# A Minibinder on a Suppressor of Fused-like Domain

## The target surface

The target was a Suppressor of fused-like domain-containing protein from Saccharopolyspora, shown here as what may be a single domain of it. The binder was a 76-residue minibinder. Both the complex structures and the shifts in binding described below came from a computational model, and none of them was measured.

Target sequence: MNLDVLRAHYARFLGDITESQSEDEIEIAQWVRPEFASVSTLGLCRKRITVIYPQELVCSVKPEQAGAAQVLVRATLEVIASSGRGMVHQSVISNPEPLLAETQIHGVLVAAHPYLDDEFNVLFGPEKSVLVDVMTLIPLTAAEAARARGGNAEELLDAFEAANPDLTDVTRPSAL

Starting binder sequence: PSLSKLKKAKDELNGKPMTPKEALEKYNFEPGPKPPALPPDAFIVYGTDEDDPDKRYALIIIKDENGNVKLELKEI

Backbone model:
Amino acid sequence: MNLDVLRAHYARFLGDITESQSEDEIEIAQWVRPEFASVSTLGLCRKRITVIYPQELVCSVKPEQAGAAQVLVRATLEVIASSGRGMVHQSVISNPEPLLAETQIHGVLVAAHPYLDDEFNVLFGPEKSVLVDVMTLIPLTAAEAARARGGNAEELLDAFEAANPDLTDVTRPSAL
Amino acid sequence: PSLSKLKKAKDELNGKPMTPKEALEKYNFEPGPKPPALPPDAFIVYGTDEDDPDKRYALIIIKDENGNVKLELKEI
Repeated sequence: MNLDVLRAHYARFLGDITESQSEDEIEIAQWVRPEFASVSTLGLCRKRITVIYPQELVCSVKPEQAGAAQVLVRATLEVIASSGRGMVHQSVISNPEPLLAETQIHGVLVAAHPYLDDEFNVLFGPEKSVLVDVMTLIPLTAAEAARARGGNAEELLDAFEAANPDLTDVTRPSAL
Repeated sequence: PSLSKLKKAKDELNGKPMTPKEALEKYNFEPGPKPPALPPDAFIVYGTDEDDPDKRYALIIIKDENGNVKLELKEI
């Protein structure tokens, strides 16, 4: 898969790239738009991992919180590397300790992006072929992660819809 | 469901003139979270290998170009 097509896809939805860093075969790029900053992976889609579709990770946070998105993306990459398995939609990563210092964030929910158009979530090639499944990491508090891991991801999503928290703000209180 | 049940469904139903919903209902499968990449009328069923609990599987149930059901079983 040509990563230039993926870069164009990210630029179309995530705004202007502000920095990037490559680690082995995966680039970690940071993007900025007025509403939020995003950290994305480029190259995970070429890794030999167990997946339904080639995938990449994205985490969108408040513009001043990009460092937090870096941490969450890298933590998720380590989970993938240690297991040899890609992420699955509505799965949860959780940790007994906060993943982000000075926050209540203990995990992430893997989902479609909550704020961007649906076109963001999938990069298609010719004839509707799926090139990349773009997996968004939504920061979760401990209570939210526990709720979703207990087989109640739909209940958590309903709570998000009802409370309408700012899912890009890593300093937010729990919606539960 | 078990990997054995997913394999049985694939072996019995793949290519048959039925909808993905009908295939899902015939085996009383519960649909799991669907990747955005799947068509609106498709379903996915997650399962495990009864002989190796660390292995997970997905049965993807879609409509082919001829209106028949197509079942694909993938390790995830």

The target surface under the starting binder was mixed. One part was largely apolar, with Y53, V122 and V130 close together. Beside it lay the more polar H89, Q90 and N121. A second apolar patch was formed by I52 and V88, with T50 at its border and the positively charged R85 nearby.

The binder met this surface with two regions. A proline-rich loop, P33 to L38, covered the first part: P33 lay against Q90, P35 against H89, P36 against H89 and N121, A37 against Y53, V122 and V130, and L38 against Y53. The strands and the end of the chain covered the second. There Y46 sat on V88, A58 and I76 sat on I52, E75 lay against T50, the side chain of K74 hydrogen-bonded to the backbone of I52, and the backbone of D54 hydrogen-bonded to R85. This starting design was the first incumbent.

## The loop at position 37 and the chain end

The first variant carried two mutations, A37E and I76S. In the incumbent, the binder's A37 touched the target's Y53, V122 and V130, while I76, the last residue of the chain, rested on I52. The pair was predicted to be severely damaging, and the incumbent stayed. The model no longer settled on a trustworthy placement for either new side chain. A likely reason is that both mutations put polar or charged groups against apolar target residues, though the two effects cannot be separated.

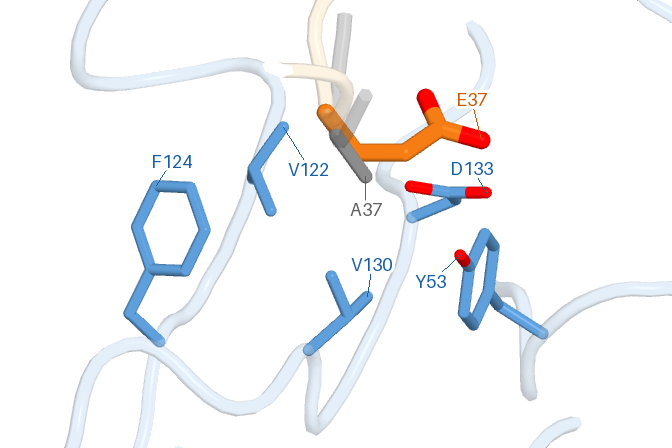
A37E on the binder, with the old side chain in gray, the new one in orange and the target's Y53, V122, F124, V130 and D133 in blue. Only one of the repeated predictions is pictured each time, with dashes for its possible hydrogen bonds; a bond that most other predictions lack is treated as absent in the text.

The next variant changed position 37 alone, with A37P. The alanine it replaced had the same three neighbors, Y53, V122 and V130. This mutation was predicted to be tolerated, with binding about level with the incumbent, which was kept. P37 held all three contacts and added one with the target's D133. Both residues are compact and uncharged, which probably explains why the swap cost nothing.

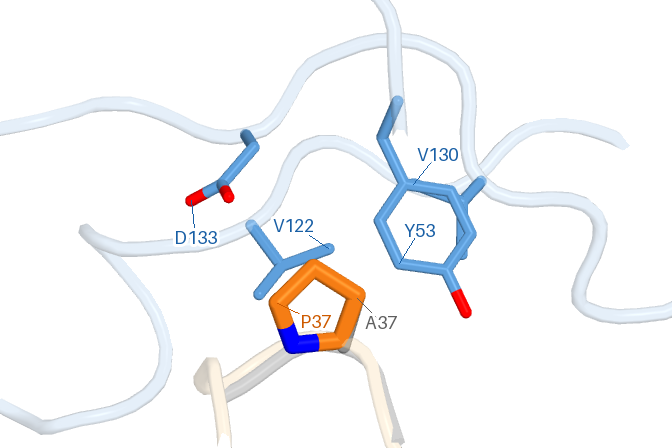
A37P on the binder, beside the target's Y53, V122, V130 and D133.

D11E came next, in helix 1, where D11 had no steady contact with the target. Predicted binding was essentially unchanged, and the incumbent remained in place. E11 had no steady contact either. The mutation kept the negative charge and lengthened the side chain only a little, away from the interface.

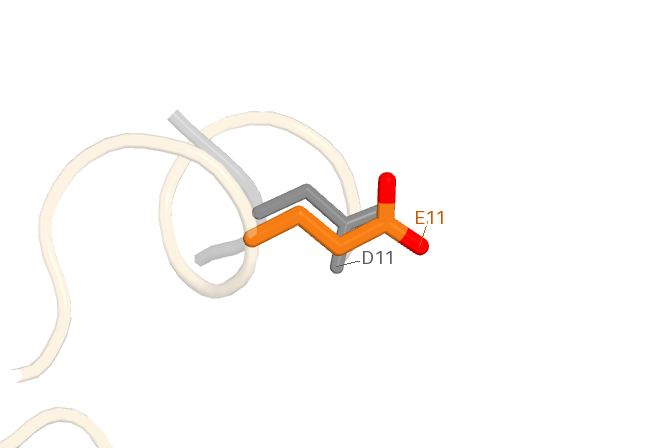
D11E in helix 1 of the binder, with no target residue close enough to be drawn.

Another double variant combined L38G and I76F. L38 had been lying against the target's Y53, and I76 against I52. Together the mutations made a far poorer predicted binder, so neither was carried forward. Neither new residue was given a reliable position. Glycine has no side chain with which to replace leucine's contact, and phenylalanine is bulkier than isoleucine; either change could have contributed.

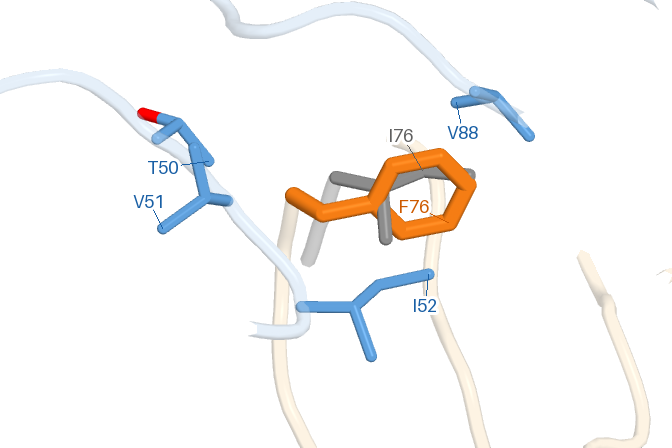
I76F at the end of the binder chain, near the target's T50, V51, I52 and V88.

## Position 37 and the surroundings of R85

A37P returned in the following variant, this time joined by K55Q. A37 had its usual contacts with Y53, V122 and V130, whereas K55, in a loop, had no steady contact with the target. The pair was predicted to be advantageous and became the new incumbent, so both mutations were carried forward. P37 again reached Y53, V122, V130 and D133, and Q55 formed a hydrogen bond to the target's R85, while K74 lost its hydrogen bond to the backbone of I52. Because A37P alone had made no difference, the gain depended on K55Q, either by itself or in combination. Replacing a positive charge near R85 with a neutral polar group is a plausible reason.

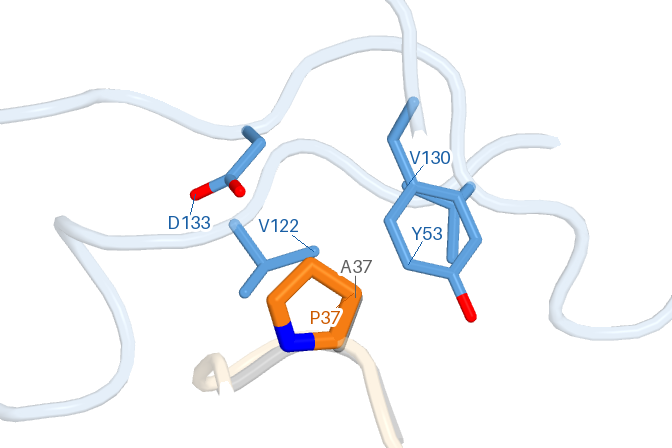
A37P, seen in the variant that also carried K55Q, with the target's Y53, V122, V130 and D133.

From this incumbent, a variant took P33A and I60V. P33 lay against the target's Q90, and I60, in strand 2, made only slight contact with I52. The result was a poorer predicted binder, by a plain margin, and the incumbent was retained. Yet A33 still lay against Q90, V60 still grazed I52, and K74 regained its hydrogen bond to the backbone of I52. The contacts do not explain the loss, nor do they show which mutation caused it.

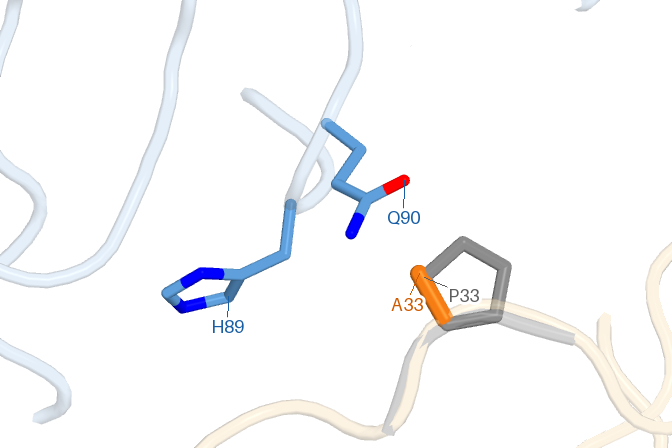
P33A in the binder's loop, next to the target's H89 and Q90.

P37R was then tried alone. The proline was in contact with Y53, V122, V130 and D133 of the target. This was predicted to be highly damaging, and P37 stayed. The model found no dependable position for R37. Arginine is long and charged, and probably fitted poorly among residues that had suited a compact, apolar one; the negative charge of D133 was evidently not enough to compensate.

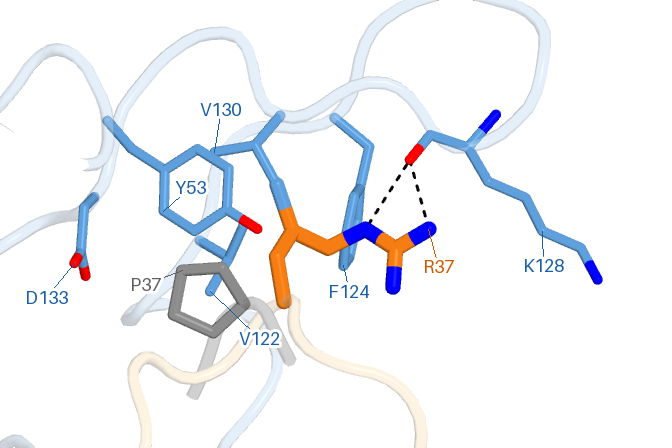
P37R on the binder, among the target's Y53, V122, F124, K128, V130 and D133.

## The strands and the prolines

Y46I altered strand 1, where the aromatic ring of Y46 lay on the target's V88. A large loss was predicted, and the incumbent kept its tyrosine. I46 had no steady contact with the target, even though K74 recovered its hydrogen bond to the backbone of I52. The smaller isoleucine probably could not replace the surface that tyrosine had offered to V88.

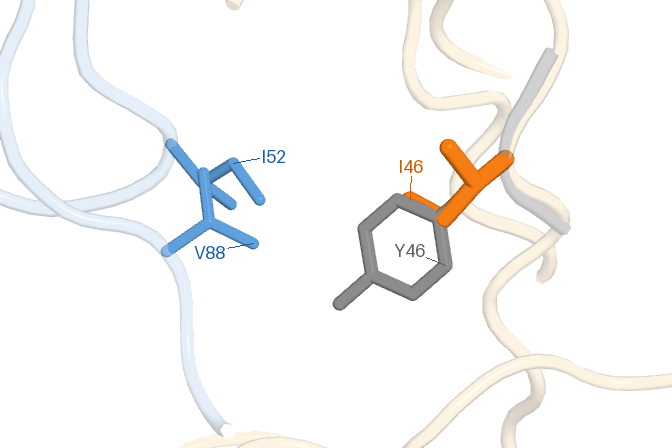
Y46I in strand 1 of the binder, near the target's I52 and V88.

In strand 3, E75D shortened a side chain that had been resting against T50. The mutation was expected neither to help nor to hurt, and it was not adopted. D75 made only light contact with T50 and R85. The negative charge was preserved, which may be why the weaker contact with T50 mattered little.

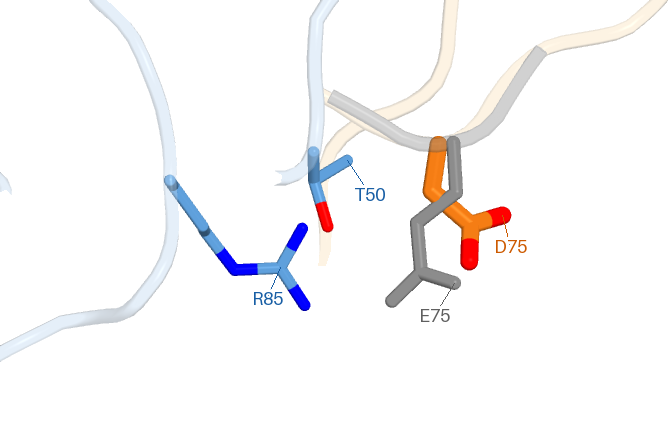
E75D in strand 3 of the binder, near the target's T50 and R85.

Two prolines changed at once in the variant with P33V and P36W. P33 was in contact with the target's Q90, and P36 with H89 and N121. Predicted binding fell sharply, and the incumbent held. Neither V33 nor W36 was placed with confidence. Tryptophan is far larger than proline and may have been too bulky for this close-fitting loop, but the contribution of P33V remains unknown.

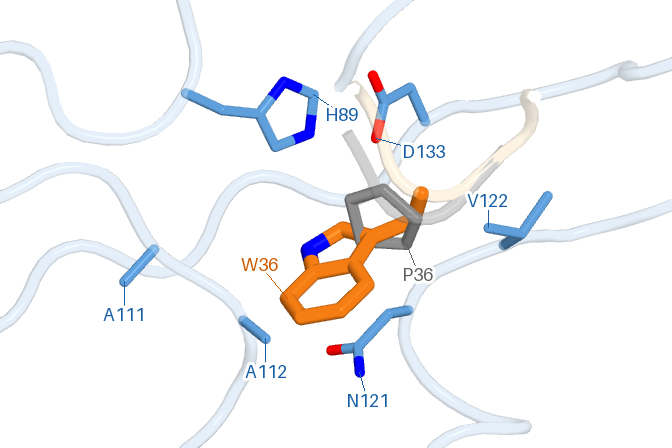
P36W on the binder, surrounded by the target's H89, A111, A112, N121, V122 and D133.

## The loop beyond the prolines

A42L was a single mutation in a loop, at a position where alanine had no steady contact with the target. It was a better predicted binder and became the incumbent, so L42 was carried forward. L42 itself only brushed Y53, but the proline loop rearranged. P33 now reached H89, P35 reached V122, and P36 exchanged H89 for A112, while P37 gave up Y53 and V130. The larger apolar side chain may have favored this new arrangement of the loop.

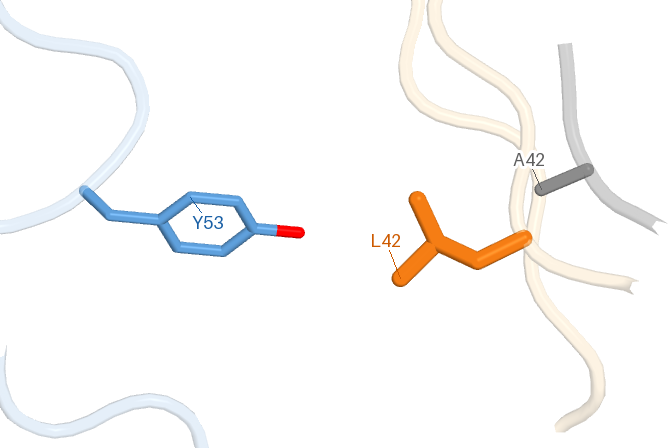
A42L in the binder's loop, near the target's Y53.

Y46I was tested again on this new background, together with E30K. Y46 now lay against both I52 and V88, while E30, in a loop, had no steady contact with the target. This time the predicted binding was about the same as the incumbent's, which was left unchanged. I46 made only slight contact with I52, K74 and I76 lost their apolar contacts with that residue, and K30 touched nothing steadily. The cost of Y46I therefore seemed to depend on its background; E30K may have offset it, or the A42L arrangement may have softened it.

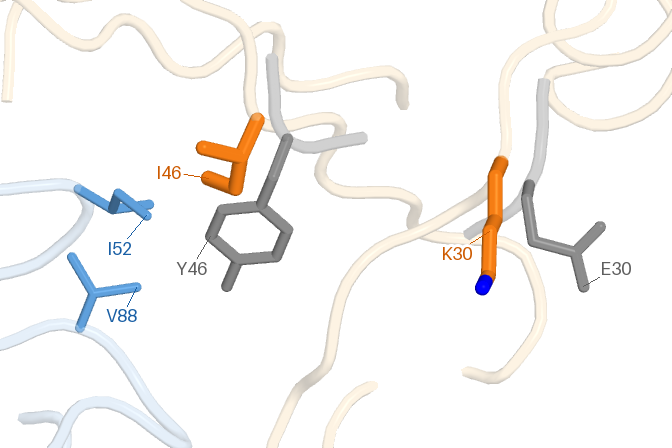
Y46I and E30K on the binder, with the target's I52 and V88.

E30K also appeared with I62S, a mutation in strand 2. Neither E30 nor I62 had a steady contact with the target. The pair was predicted to be advantageous, and both mutations entered the new incumbent. K30 and S62 remained without steady contacts, so the interface gives no reason for the gain, and it cannot be assigned to either mutation.

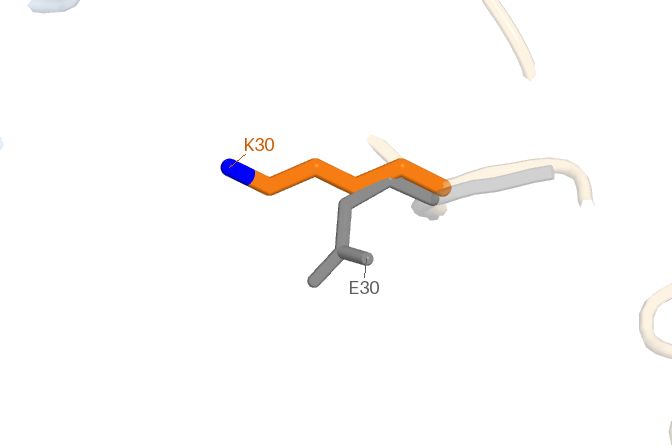
E30K on the binder, with no target residue close enough to be drawn.

## Positions away from the target

L71M, in strand 3, replaced one apolar side chain with another at a position that had no steady contact with the target. Predicted binding barely moved, and L71 was kept. M71 made no steady contact either, in keeping with a mild change away from the interface.

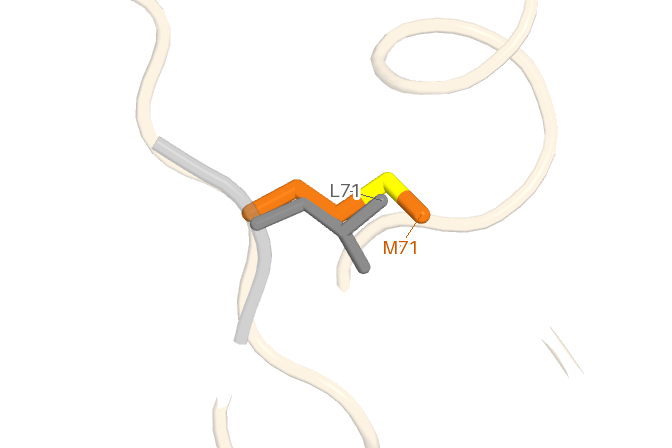
L71M in strand 3 of the binder, with no target residue close enough to be drawn.

K5E reversed a charge in helix 1, where K5 likewise had no steady contact. It was predicted to be tolerated, without a gain that would displace the incumbent. E5 stayed clear of the target, so the reversed charge probably had little to act on there.

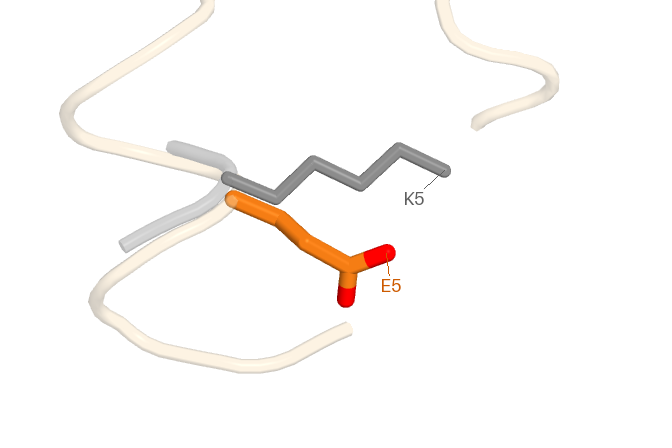
K5E in helix 1 of the binder, with no target residue close enough to be drawn.

The same K5E was then combined with K10H, also in helix 1. K10, like K5, had no steady contact with the target. Again the predicted binding matched the incumbent's, and neither mutation was carried forward. E5 and H10 both remained out of steady contact, which fits the flat result.

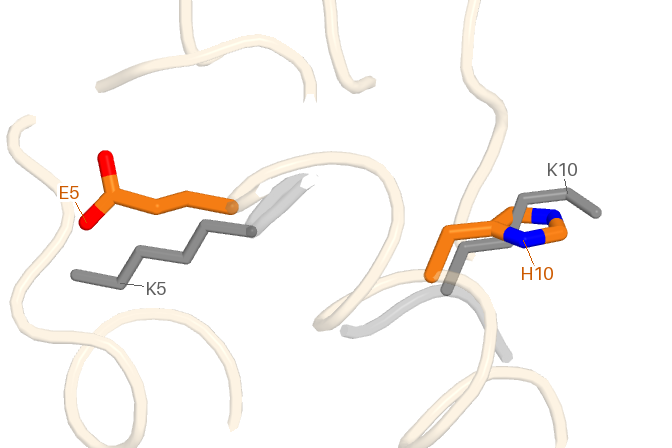
K5E and K10H in helix 1 of the binder, with no target residue close enough to be drawn.

## Position 37 again, and the start of the chain

P37A and Q55K together restored the starting residues at two positions. In the incumbent, P37 now touched D118, E119, V122 and F124 of the target, and Q55 lightly touched R85. The double variant was a much poorer predicted binder, and P37 and Q55 were retained. A37 kept V122 and F124 but lost D118 and E119, the backbone hydrogen bond from P36 to N121 disappeared, and K55 still lay near R85. Lost contact at position 37 and like charges at position 55 could each have contributed.

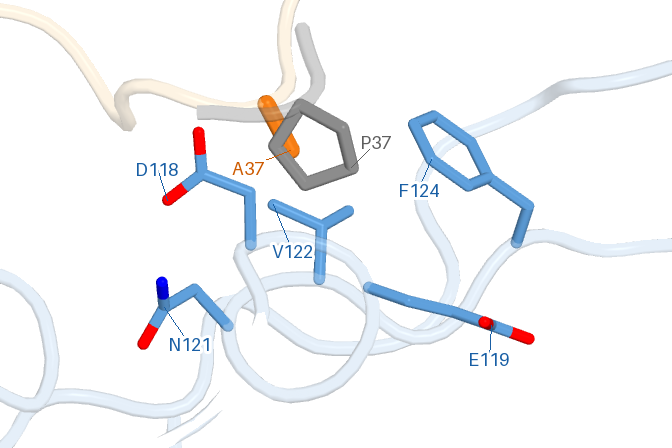
P37A on the binder, with the target's D118, E119, N121, V122 and F124.

P1M changed the first residue of the binder, which had no steady contact with the target. The predicted effect was negligible, and P1 stayed. M1 made no steady contact. Elsewhere L38 gained Y53, while P36 lost its backbone hydrogen bond to N121 and P37 lost E119, small shifts that did not alter the overall prediction.

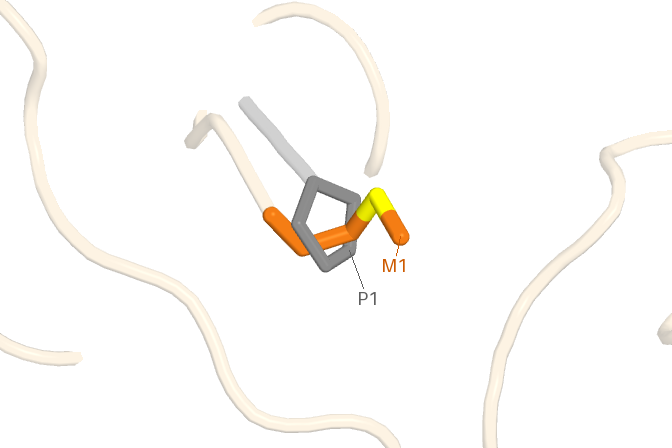
P1M at the start of the binder chain, with no target residue close enough to be drawn.

## The resulting interface

The best design overall was the incumbent carrying A37P, K55Q, A42L, E30K and I62S. It was predicted to bind far better than the starting design, and its modelled interface was confident.

Final binder sequence: PSLSKLKKAKDELNGKPMTPKEALEKYNFKPGPKPPPLPPDLFIVYGTDEDDPDQRYALIISKDENGNVKLELKEI

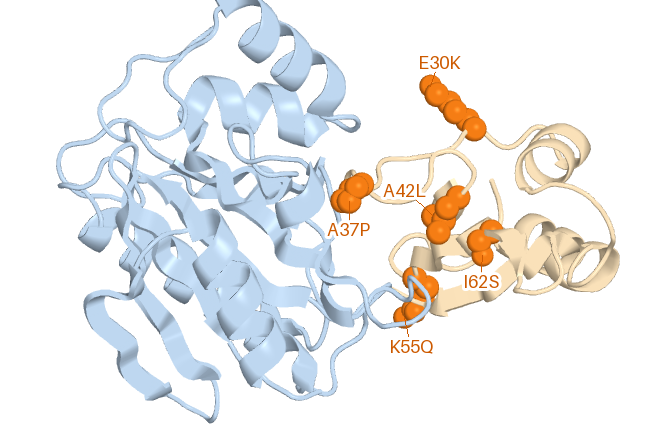
The whole final complex, with the target in pale blue, the binder in pale orange and the side chains that differ from the start as orange spheres.

## What this target wants from a binder

The predictions favored a binder that covered two apolar patches and respected the charge beside them. At the first patch, around V122 and F124, they favored a compact, uncharged loop from P33 to L38. Position 37 suited proline best. Alanine was equivalent in the starting design but was part of a damaging pair later, and the variants with glutamate or arginine there fared very badly, although only arginine was tested alone. Changes at P33, P36 and L38 appeared only in losing pairs, so keeping those residues is the cautious choice rather than a proven need. Leucine at position 42, tested alone, was favored over alanine.

At the second patch, I52 and V88, the predictions favored apolar surface from I44, Y46, A58, I60 and I76, with K74 hydrogen-bonding to the backbone of I52. Tyrosine was the safer choice at position 46, since isoleucine was costly in one background and tolerated in another alongside E30K. Both serine and phenylalanine at position 76 belonged to strongly damaging pairs, so isoleucine remains the prudent option.

Near R85, a neutral polar residue at position 55 looked preferable to lysine, though K55Q was never tested alone. The binder's R56 still placed a like charge close to R85, a possible weakness that no variant examined. At position 75, glutamate and aspartate were equivalent.

Away from the interface, mild changes and even a charge reversal usually made no difference. E30K with I62S was the exception, a predicted gain that the contacts did not explain. The main things to avoid were charge at position 37 and, more tentatively, bulk at position 36 and extra positive charge beside R85.